# Mutations in a minibinder for the ribonuclease P protein component

The target is the bacterial ribonuclease P protein component.

Target sequence: MALDRVTMPSGPKGANRFPRAERLRRQKDIEACLRFGKRYRHSLLTLYVLWHGRQGVRRIAFAVGRKVARKATQRNRIKRWLREAYRTKRWAMADGVDLFVVAHPVCAAANFPAVDAALTEVLMQAQVLQVATDAPSTLGRTPL

Starting binder sequence: MKYYLLVFKQLLSDDEARRLIDALKRADPRARVRVNPYSGIGVEHATVQLAINISAKEIAEILRSLGFEGVKVVRGNRPPQ

Predicted structure:
Amino acid sequence: MALDRVTMPSGPKGANRFPRAERLRRQKDIEACLRFGKRYRHSLLTLYVLWHGRQGVRRIAFAVGRKVARKATQRNRIKRWLREAYRTKRWAMADGVDLFVVAHPVCAAANFPAVDAALTEVLMQAQVLQVATDAPSTLGRTPL
Amino acid sequence: MKYYLLVFKQLLSDDEARRLIDALKRADPRARVRVNPYSGIGVEHATVQLAINISAKEIAEILRSLGFEGVKVVRGNRPPQ
């Protein structure tokens, strides 16, 4: 276990909580994401996004199956990483959406920063995290 | 006050984070900056939560002037909770 924070103290008071109202719990709602949601793939995980337009509503569920890890403790660790990655970004995410995240077997060999990067990338691709601008890359431009 | 998530495809050393915080506070002394730790384990990824009263374009210019590349500036609609 490594600290993955530079500045913030422990015990966030409401700033990074995963509220119960934001949990996608009902199987029918999860199945709707799988069936009707748009799919965004990464080597570590797949994100399903179903835009429903209900203002102020954003719900998410995470699935870490036995194919990913045989031990429940390992599956719970990966699920904890996914929840933490969500918790630190939920404030910046669009609403009107149901989200379902499915971990891939490669997650068993991952770490929190890798999972955080993967979730962040698919959320940006889905425009759930809406990029306002990029800082320009020198690789795509003439040097100087 | 505007709210941003900065997404880096690089590690942020303590010195890089300090220089970033200093530059942002020079642009707005009331800026609040939370740097999520760099990996240190082969993953080129970091994020920064930012409350600041400047535009995304101004933030991008600050990032460029400090030598950061490919940083995504995500506008949040509410303060970090």
């Amino acid at each position: 276990m490594a600290l993955d924070r530079v500045t913030m103290p422990s015990g966030p008071k409401g700033a990074n909580r995963f509220p119960r109202a934001e949990r996608l719990r009902r199987q029918k709602d999860i199945e709707a994401c799988l069936r009707f949601g748009k799919r965004y793939r990464h080597s570590l995980l797949t994100l399903y996004v179903l835009w429903h337009g209900r203002q102020g509503v954003r719900r998410i569920a995470f699935a870490v199956g036995r194919k990913v890890a045989r031990k429940a403790t390992q599956r719970n660790r990966i699920k904890r990483w996914l929840r933490e990655a969500y918790r630190t970004k939920r404030w910046a995410m669009a609403d009107g959406v149901d989200l379902f995240v499915v971990a891939h077997p490669v997650c068993a060999a991952a770490n929190f920063p890798a999972v955080d990067a993967a979730l962040t990338e698919v959320l940006m691709q889905a425009q759930v995290l809406q990029v306002a601008t990029d800082a320009p890359s020198t690789l795509g431009r003439t040097p100087l | 006050m505007k709210y941003y998530l900065l997404v880096f495809k690089q590690l942020l050393s303590d010195d890089e984070a300090r220089r970033l915080i200093d530059a942002l506070k020079r642009a707005d002394p009331r800026a609040r900056v939370r740097v999520n730790p760099y990996s240190g384990i082969g993953v080129e990824h970091a994020t920064v939560q930012l409350a600041i009263n400047i535009s995304a374009k101004e933030i991008a210019e600050i990032l460029r002037s400090l030598g950061f590349e490919g940083v995504k500036v995500v506008r949040g609609n509410r303060p970090p909770q």

All structures and binding outcomes here are computed predictions, untested by experiment.

1. Binder loop residue Pro80 rests against target Trp91. Which direction does predicted binding move with Pro80Lys? Sharply downward. No reliable bound arrangement emerges, perhaps because a flexible, charged lysine cannot replace proline's compact ring against tryptophan. The starting design remains the incumbent, the best design so far and the parent of each variant until one improves on it.

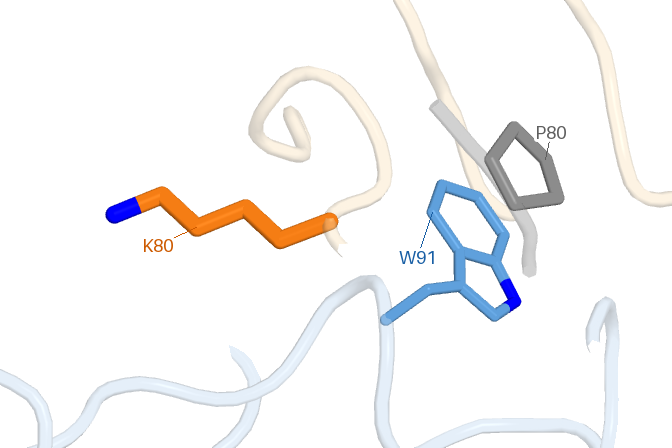
Pro80Lys is overlaid on the earlier pose near target Trp91, with the old side chain gray, the new one orange and target residues blue. Dashes in these pictures mark polar contacts in a single prediction; the description keeps to bonds found in a majority of the models.

2. Binder strand residue Arg34 contacts target Met8. If the incumbent acquires Arg34Trp, which way would binding move? Far downward, most likely. The variant cannot be placed on the target with confidence; the bulky, rigid ring may be hard to accommodate here.

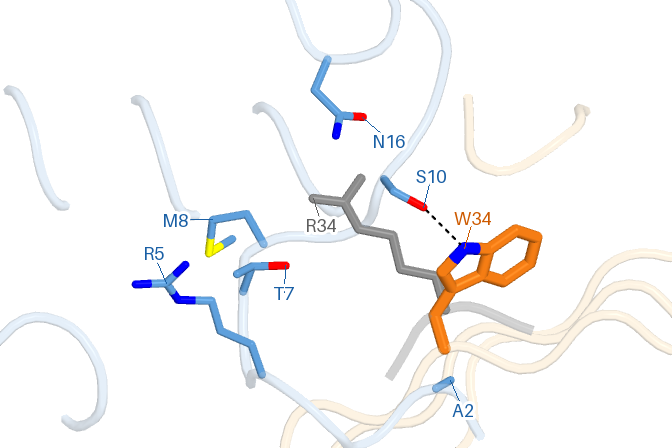
Arg34Trp is shown with target Arg5, Thr7 and Met8.

3. Binder loop residue Arg78 hydrogen-bonds to the target's Met93 backbone but lies near the like-charged target Arg58. What is the net effect of Arg78Val? A large loss in predicted binding. Valine meets target Trp91, while binder His45 shifts its packing from target Asp116 to Thr120. Losing the backbone bond may outweigh any relief from repulsion.

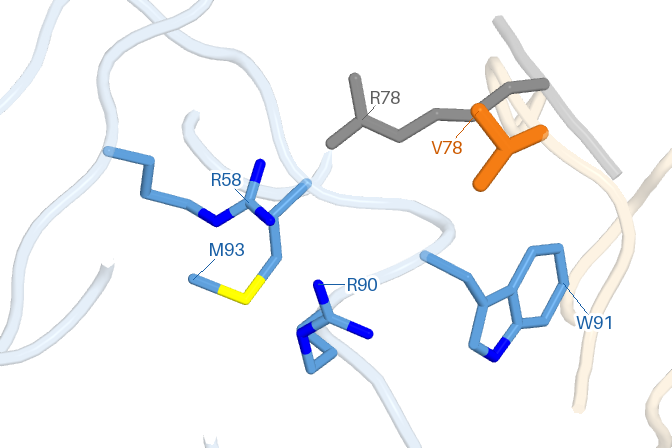
Arg78Val is shown with target Arg58, Trp91 and Met93.

4. Binder strand residue Ser39 has no consistent target contact. True or false: with Ser39Ile, predicted binding falls below the incumbent's. True, it is weaker. Isoleucine finds no lasting partner either, so the contacts leave the loss unexplained.

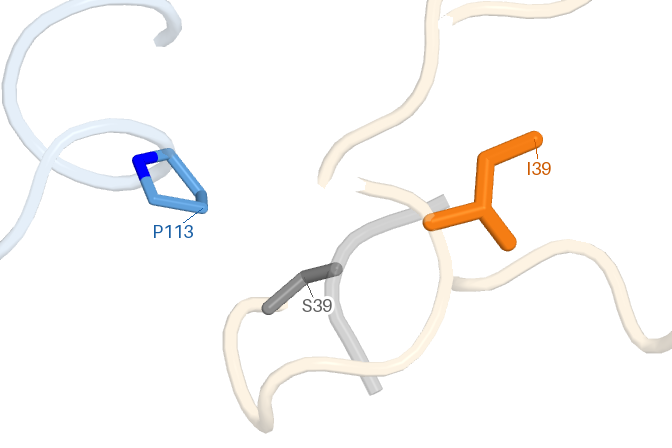
Ser39Ile is shown with target Pro113.

5. Binder helix residue Arg64 lies against target Pro136. For Arg64Trp, what is the direction of any change in binding? Essentially none is predicted. Tryptophan lies against target Arg141 instead, apparently an even trade, and the mutation is not kept.

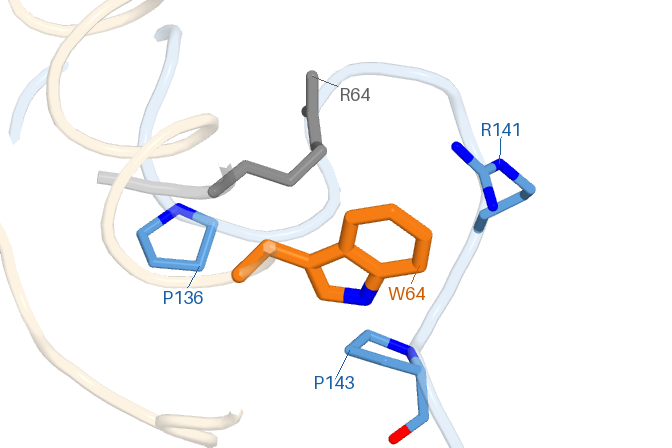
Arg64Trp is shown with target Pro136, Arg141 and Pro143.

6. Binder strand residue Val74 nestles against target Leu129 and Val131. Which way does modelled binding move with Val74Asn? Steeply downward. No dependable complex is found, plausibly because a polar amide suits these hydrophobic neighbours poorly.

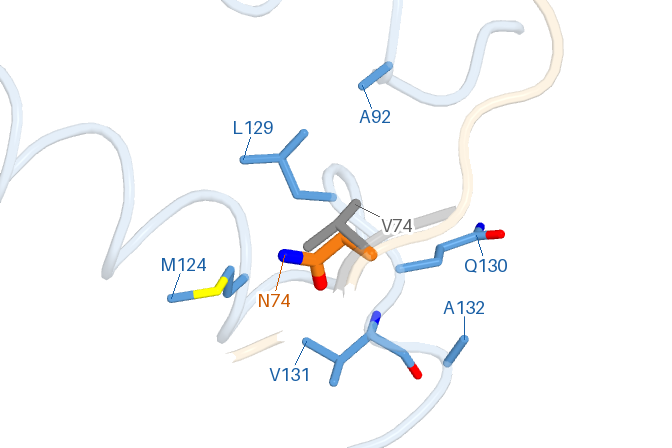
Val74Asn is overlaid on the earlier pose near target Leu129 and Val131.

7. Suppose the incumbent acquires Arg34Leu, replacing the arginine that touches target Met8. Where would binding go? Far downward, by prediction. Leucine only grazes target Val6, binder Lys9 loses its salt bridge to target Glu121, and binder Val43 leaves target Pro113. The damage seems to spread beyond the mutated site.

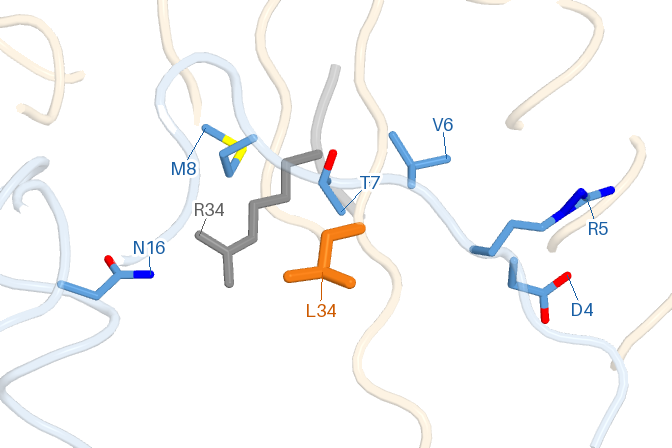
Arg34Leu is shown with target Val6, Thr7 and Met8.

8. Binder strand residue Leu5 sits among target Lys89, Trp91 and Leu129. What is the net effect of Leu5Tyr? A heavy loss in computed binding. The binder's placement becomes uncertain, suggesting that this site lacks room for a larger ring with a polar tip.

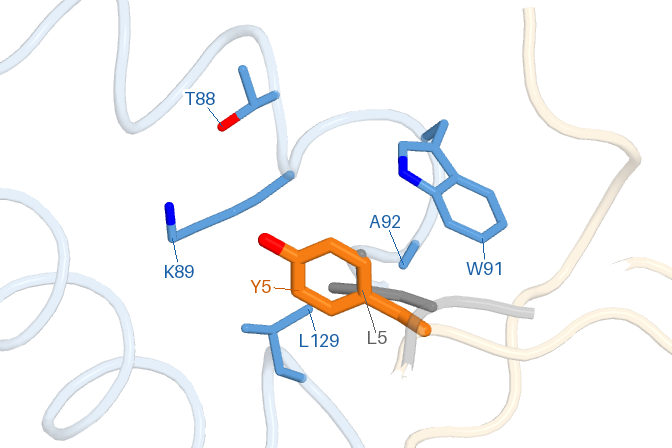
Leu5Tyr is shown with target Lys89, Trp91 and Leu129.

9. Binder strand residue Val35 only brushes target Arg5 and Val6. True or false: Val35Ala is predicted to bind less well than the incumbent. True, by a wide margin. Alanine still brushes Val6, but the binder shifts and its His45 loses both packing and a hydrogen bond with target Asp116. Valine may help hold the binder in position.

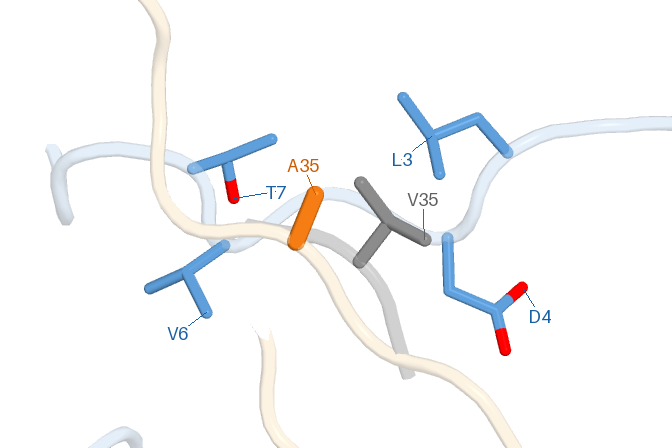
Val35Ala is shown with target Leu3, Val6 and Thr7.

10. Binder helix residue Lys57 makes glancing contact with target Thr133. In which direction, if any, does Lys57Ala change binding? Neither; the prediction is about level. Alanine meets target Ala135 and Pro136 while binder Leu63 loses Ala135, changes that may cancel. The starting design stays the incumbent.

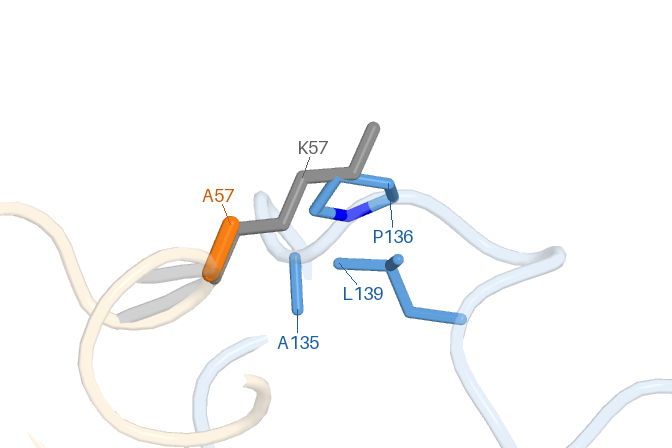
Lys57Ala is shown near target Ala135 and Pro136, with the old binder overlaid on the new pose.

11. Binder strand residue His45 hydrogen-bonds to target Asp116 and lies against it and Ala117. Which direction does predicted binding move with His45Tyr? Upward, making this variant the incumbent. Tyrosine keeps those contacts and adds packing and a hydrogen bond with target Thr120. Binder Tyr38 gains a hydrogen bond to Asp116, though binder Lys9 loses its salt bridge to target Glu121. The longer aromatic side chain probably covers this target helix better.

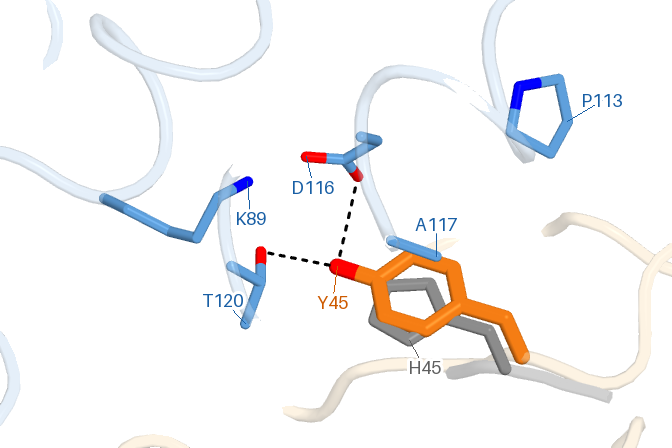
His45Tyr is shown with target Asp116, Ala117 and Thr120.

12. Binder strand residue Gln49 touches target Trp91 and hydrogen-bonds to the target's Thr88 backbone. If the incumbent acquires Gln49Asp, which way would binding move? Upward, most likely, and the mutation joins His45Tyr in the incumbent. Aspartate keeps only the Trp91 contact. Binder Leu5 gains target Ala92, and binder Tyr38 moves its hydrogen bond to target Lys89 while resting against Asp116. Binder Tyr45 loses its hydrogen bond to target Thr120. The shorter, acidic side chain may let the binder settle better beside a basic stretch of the target.

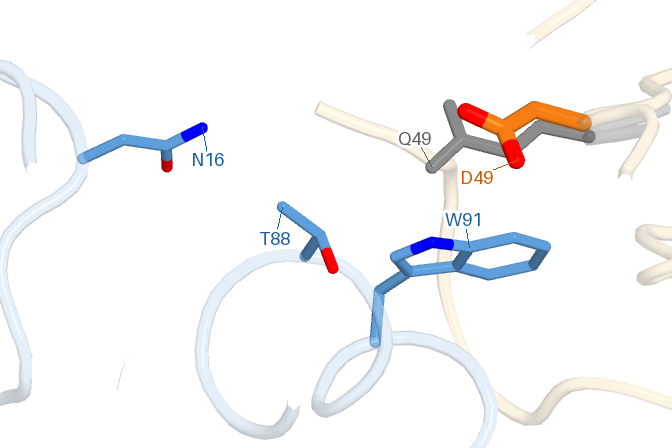
Gln49Asp is shown with target Asn16, Thr88 and Trp91.

13. Binder Val74 now contacts target Met124, Leu129, Gln130 and Val131. What is the net effect of Val74Tyr? A loss in predicted binding. Tyrosine keeps those partners, and binder Tyr4, Ala56 and Arg75 reach target Ala132. However, binder Leu5 loses target Lys89, and binder Val7 loses target Thr120 and Met124. The large ring may lever the neighbouring strand away from the target.

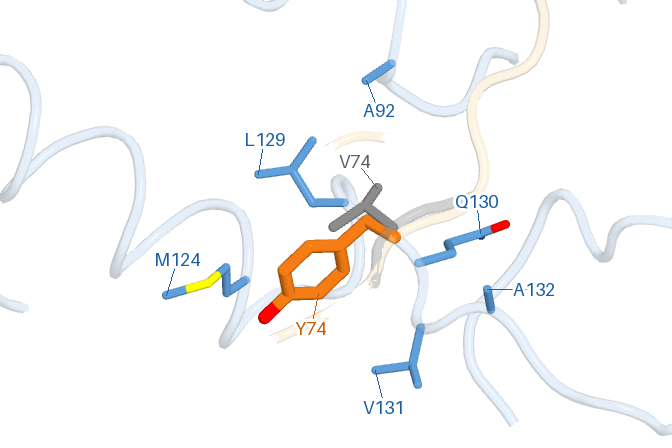
Val74Tyr is shown with target Met124, Leu129, Gln130 and Val131.

14. Binder strand residue Arg32 skims target Asp4. True or false: Arg32Tyr weakens predicted binding. False; it is about the same, so the incumbent stands. Tyrosine has no stable partner. Binder Ala17 and Val35 reach target Leu3, perhaps offsetting the lost hydrogen bond between binder Tyr38 and target Lys89.

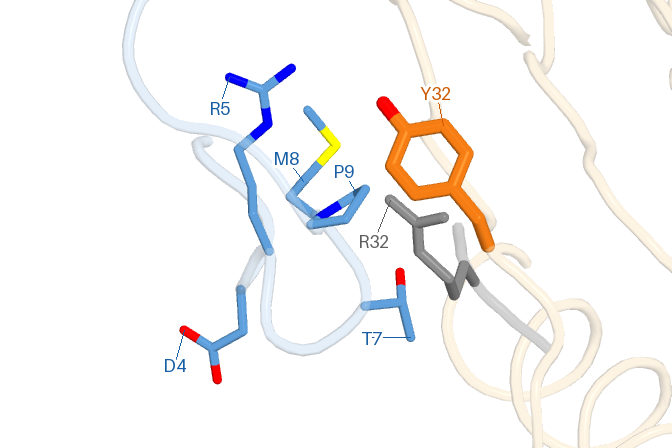
Arg32Tyr is shown with target Asp4, Arg5 and Thr7.

15. Binder helix residue Asp22 makes no persistent target contact. For Asp22Arg, which direction does any change take? Modelled binding shows no real change. Arginine also stays unengaged, which probably explains why reversing the charge matters so little.

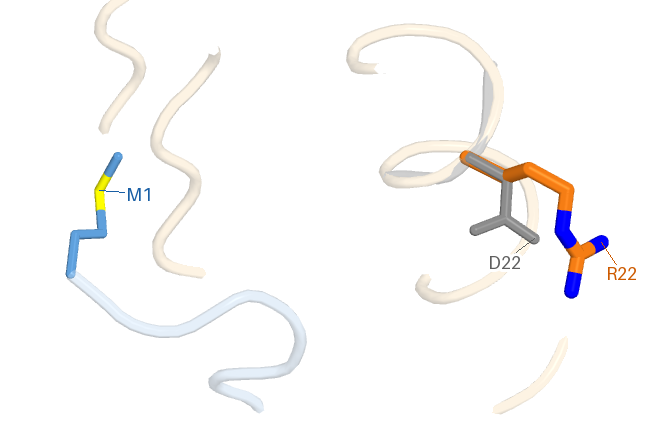
Asp22Arg is shown with target Met1.

16. Binder strand residue Val33 hydrogen-bonds through its backbone to target Asp4. Where does predicted binding move with Val33Met? Nowhere; it stays roughly flat, and valine is retained. The methionine backbone bonds to target Thr7 instead, binder Asp14 forms a salt bridge with target Arg5, and binder Arg32 and Pro80 reach target Met8. This target loop may simply adopt another, similarly favorable arrangement.

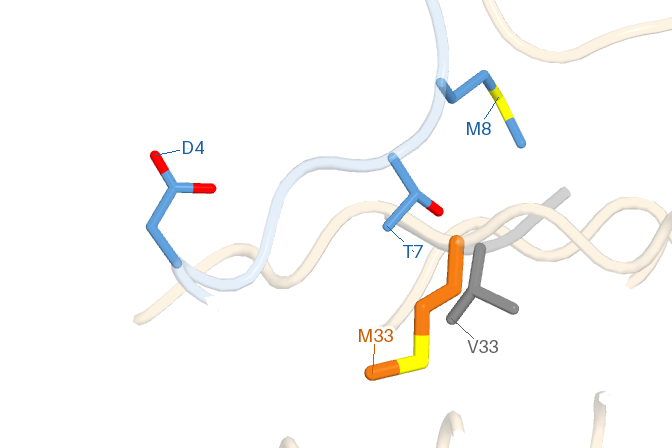
Val33Met is shown with target Asp4, Thr7 and Met8.

17. Binder strand residue Val7 fits against target Thr120 and Met124. Were the incumbent to acquire Val7Met, which way would binding move? Far downward, most likely. Methionine keeps only Thr120, binder Leu5 loses target Leu129, and binder Tyr38 loses its hydrogen bond to target Lys89. Although hydrophobic, the longer side chain seems to spoil a close fit.

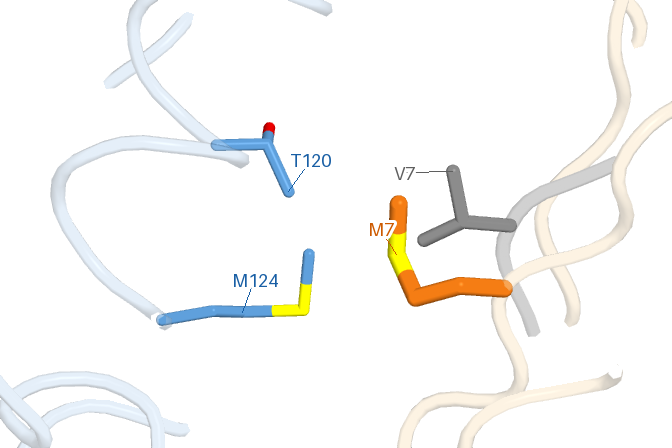
Val7Met is shown with target Thr120 and Met124.

18. The binder's terminal Gln81 leans on target Asn16. What is the net effect of Gln81His? Practically none is predicted, and the incumbent stays. Histidine finds no regular partner, and the bond between binder Tyr38 and target Lys89 disappears, suggesting that neither contact is essential.

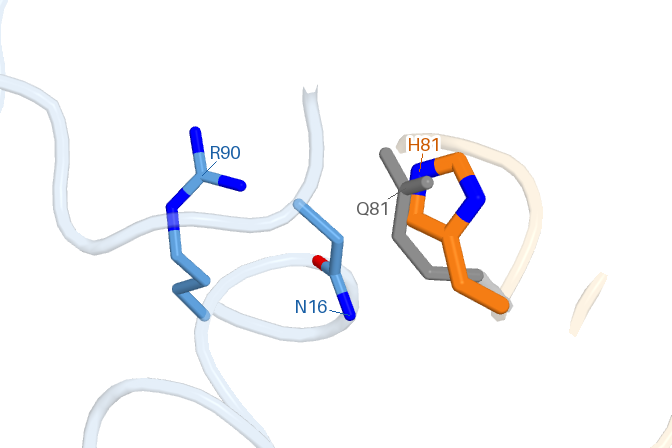
Gln81His is shown with target Asn16 and Arg90.

19. In the incumbent, binder Arg34 only lightly contacts target Arg5 and Thr7. True or false: Arg34Gln is expected to bind less well. False; predicted binding is about equal, and the mutation is not adopted. Glutamine holds no consistent target contact. With the tryptophan and leucine results, this suggests that polarity matters more here than charge, although those variants had a different parent.

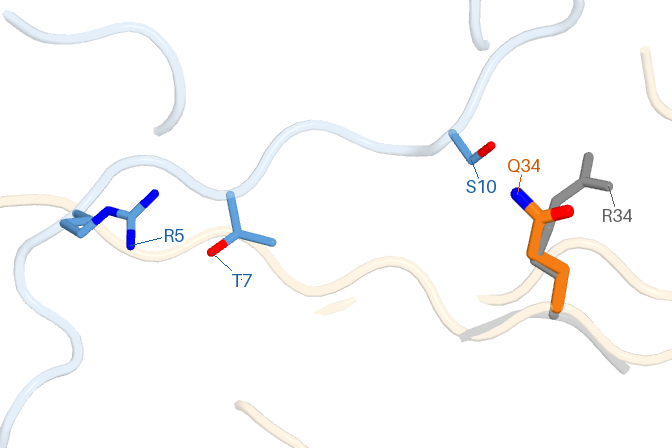
Arg34Gln is shown with target Arg5, Thr7 and Ser10.

The best design overall is His45Tyr + Gln49Asp, with a confidently modelled interface and far better predicted binding than the starting design.

Final sequence: MKYYLLVFKQLLSDDEARRLIDALKRADPRARVRVNPYSGIGVEYATVDLAINISAKEIAEILRSLGFEGVKVVRGNRPPQ

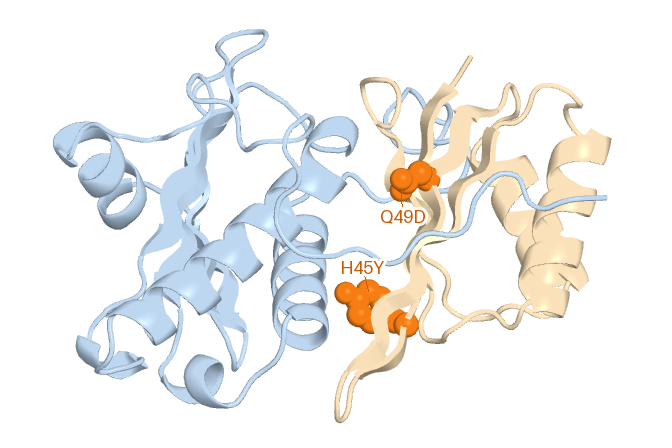
The whole final complex shows the target in pale blue, the binder in pale orange and the side chains that differ from the start as orange spheres.

The predictions favor a binder sheet that lays modestly sized hydrophobic side chains against target Trp91, Thr120, Met124, Leu129 and Val131. Binder Leu5, Val7 and Val74 fill this role. Enlarging any of them lowers predicted binding, as does a polar asparagine at 74.

Around that patch, the models prefer tyrosine to histidine at binder position 45, where it hydrogen-bonds to target Asp116 and the backbone of Pro113 and Ala117 in the final complex. They also prefer the shorter, acidic aspartate to glutamine at 49, beside target Trp91. Binder Pro80 and Arg78 flank that same tryptophan and appear worth keeping, the arginine forming a salt bridge with target Asp95 despite nearby positive charges. Backbone hydrogen bonds from binder Val35, Val73 and Arg75 tie the strands to the target's loops.

The predictions also favor a polar residue at binder position 34, valine over alanine at 35 and serine over isoleucine at 39, so sparse target contact does not make a position safe to change. The mutations tried at binder positions 22, 32, 33, 57, 64 and 81 are tolerated without predicted gain. Above all, the models favor preserving the close hydrophobic fit and avoiding extra bulk within it.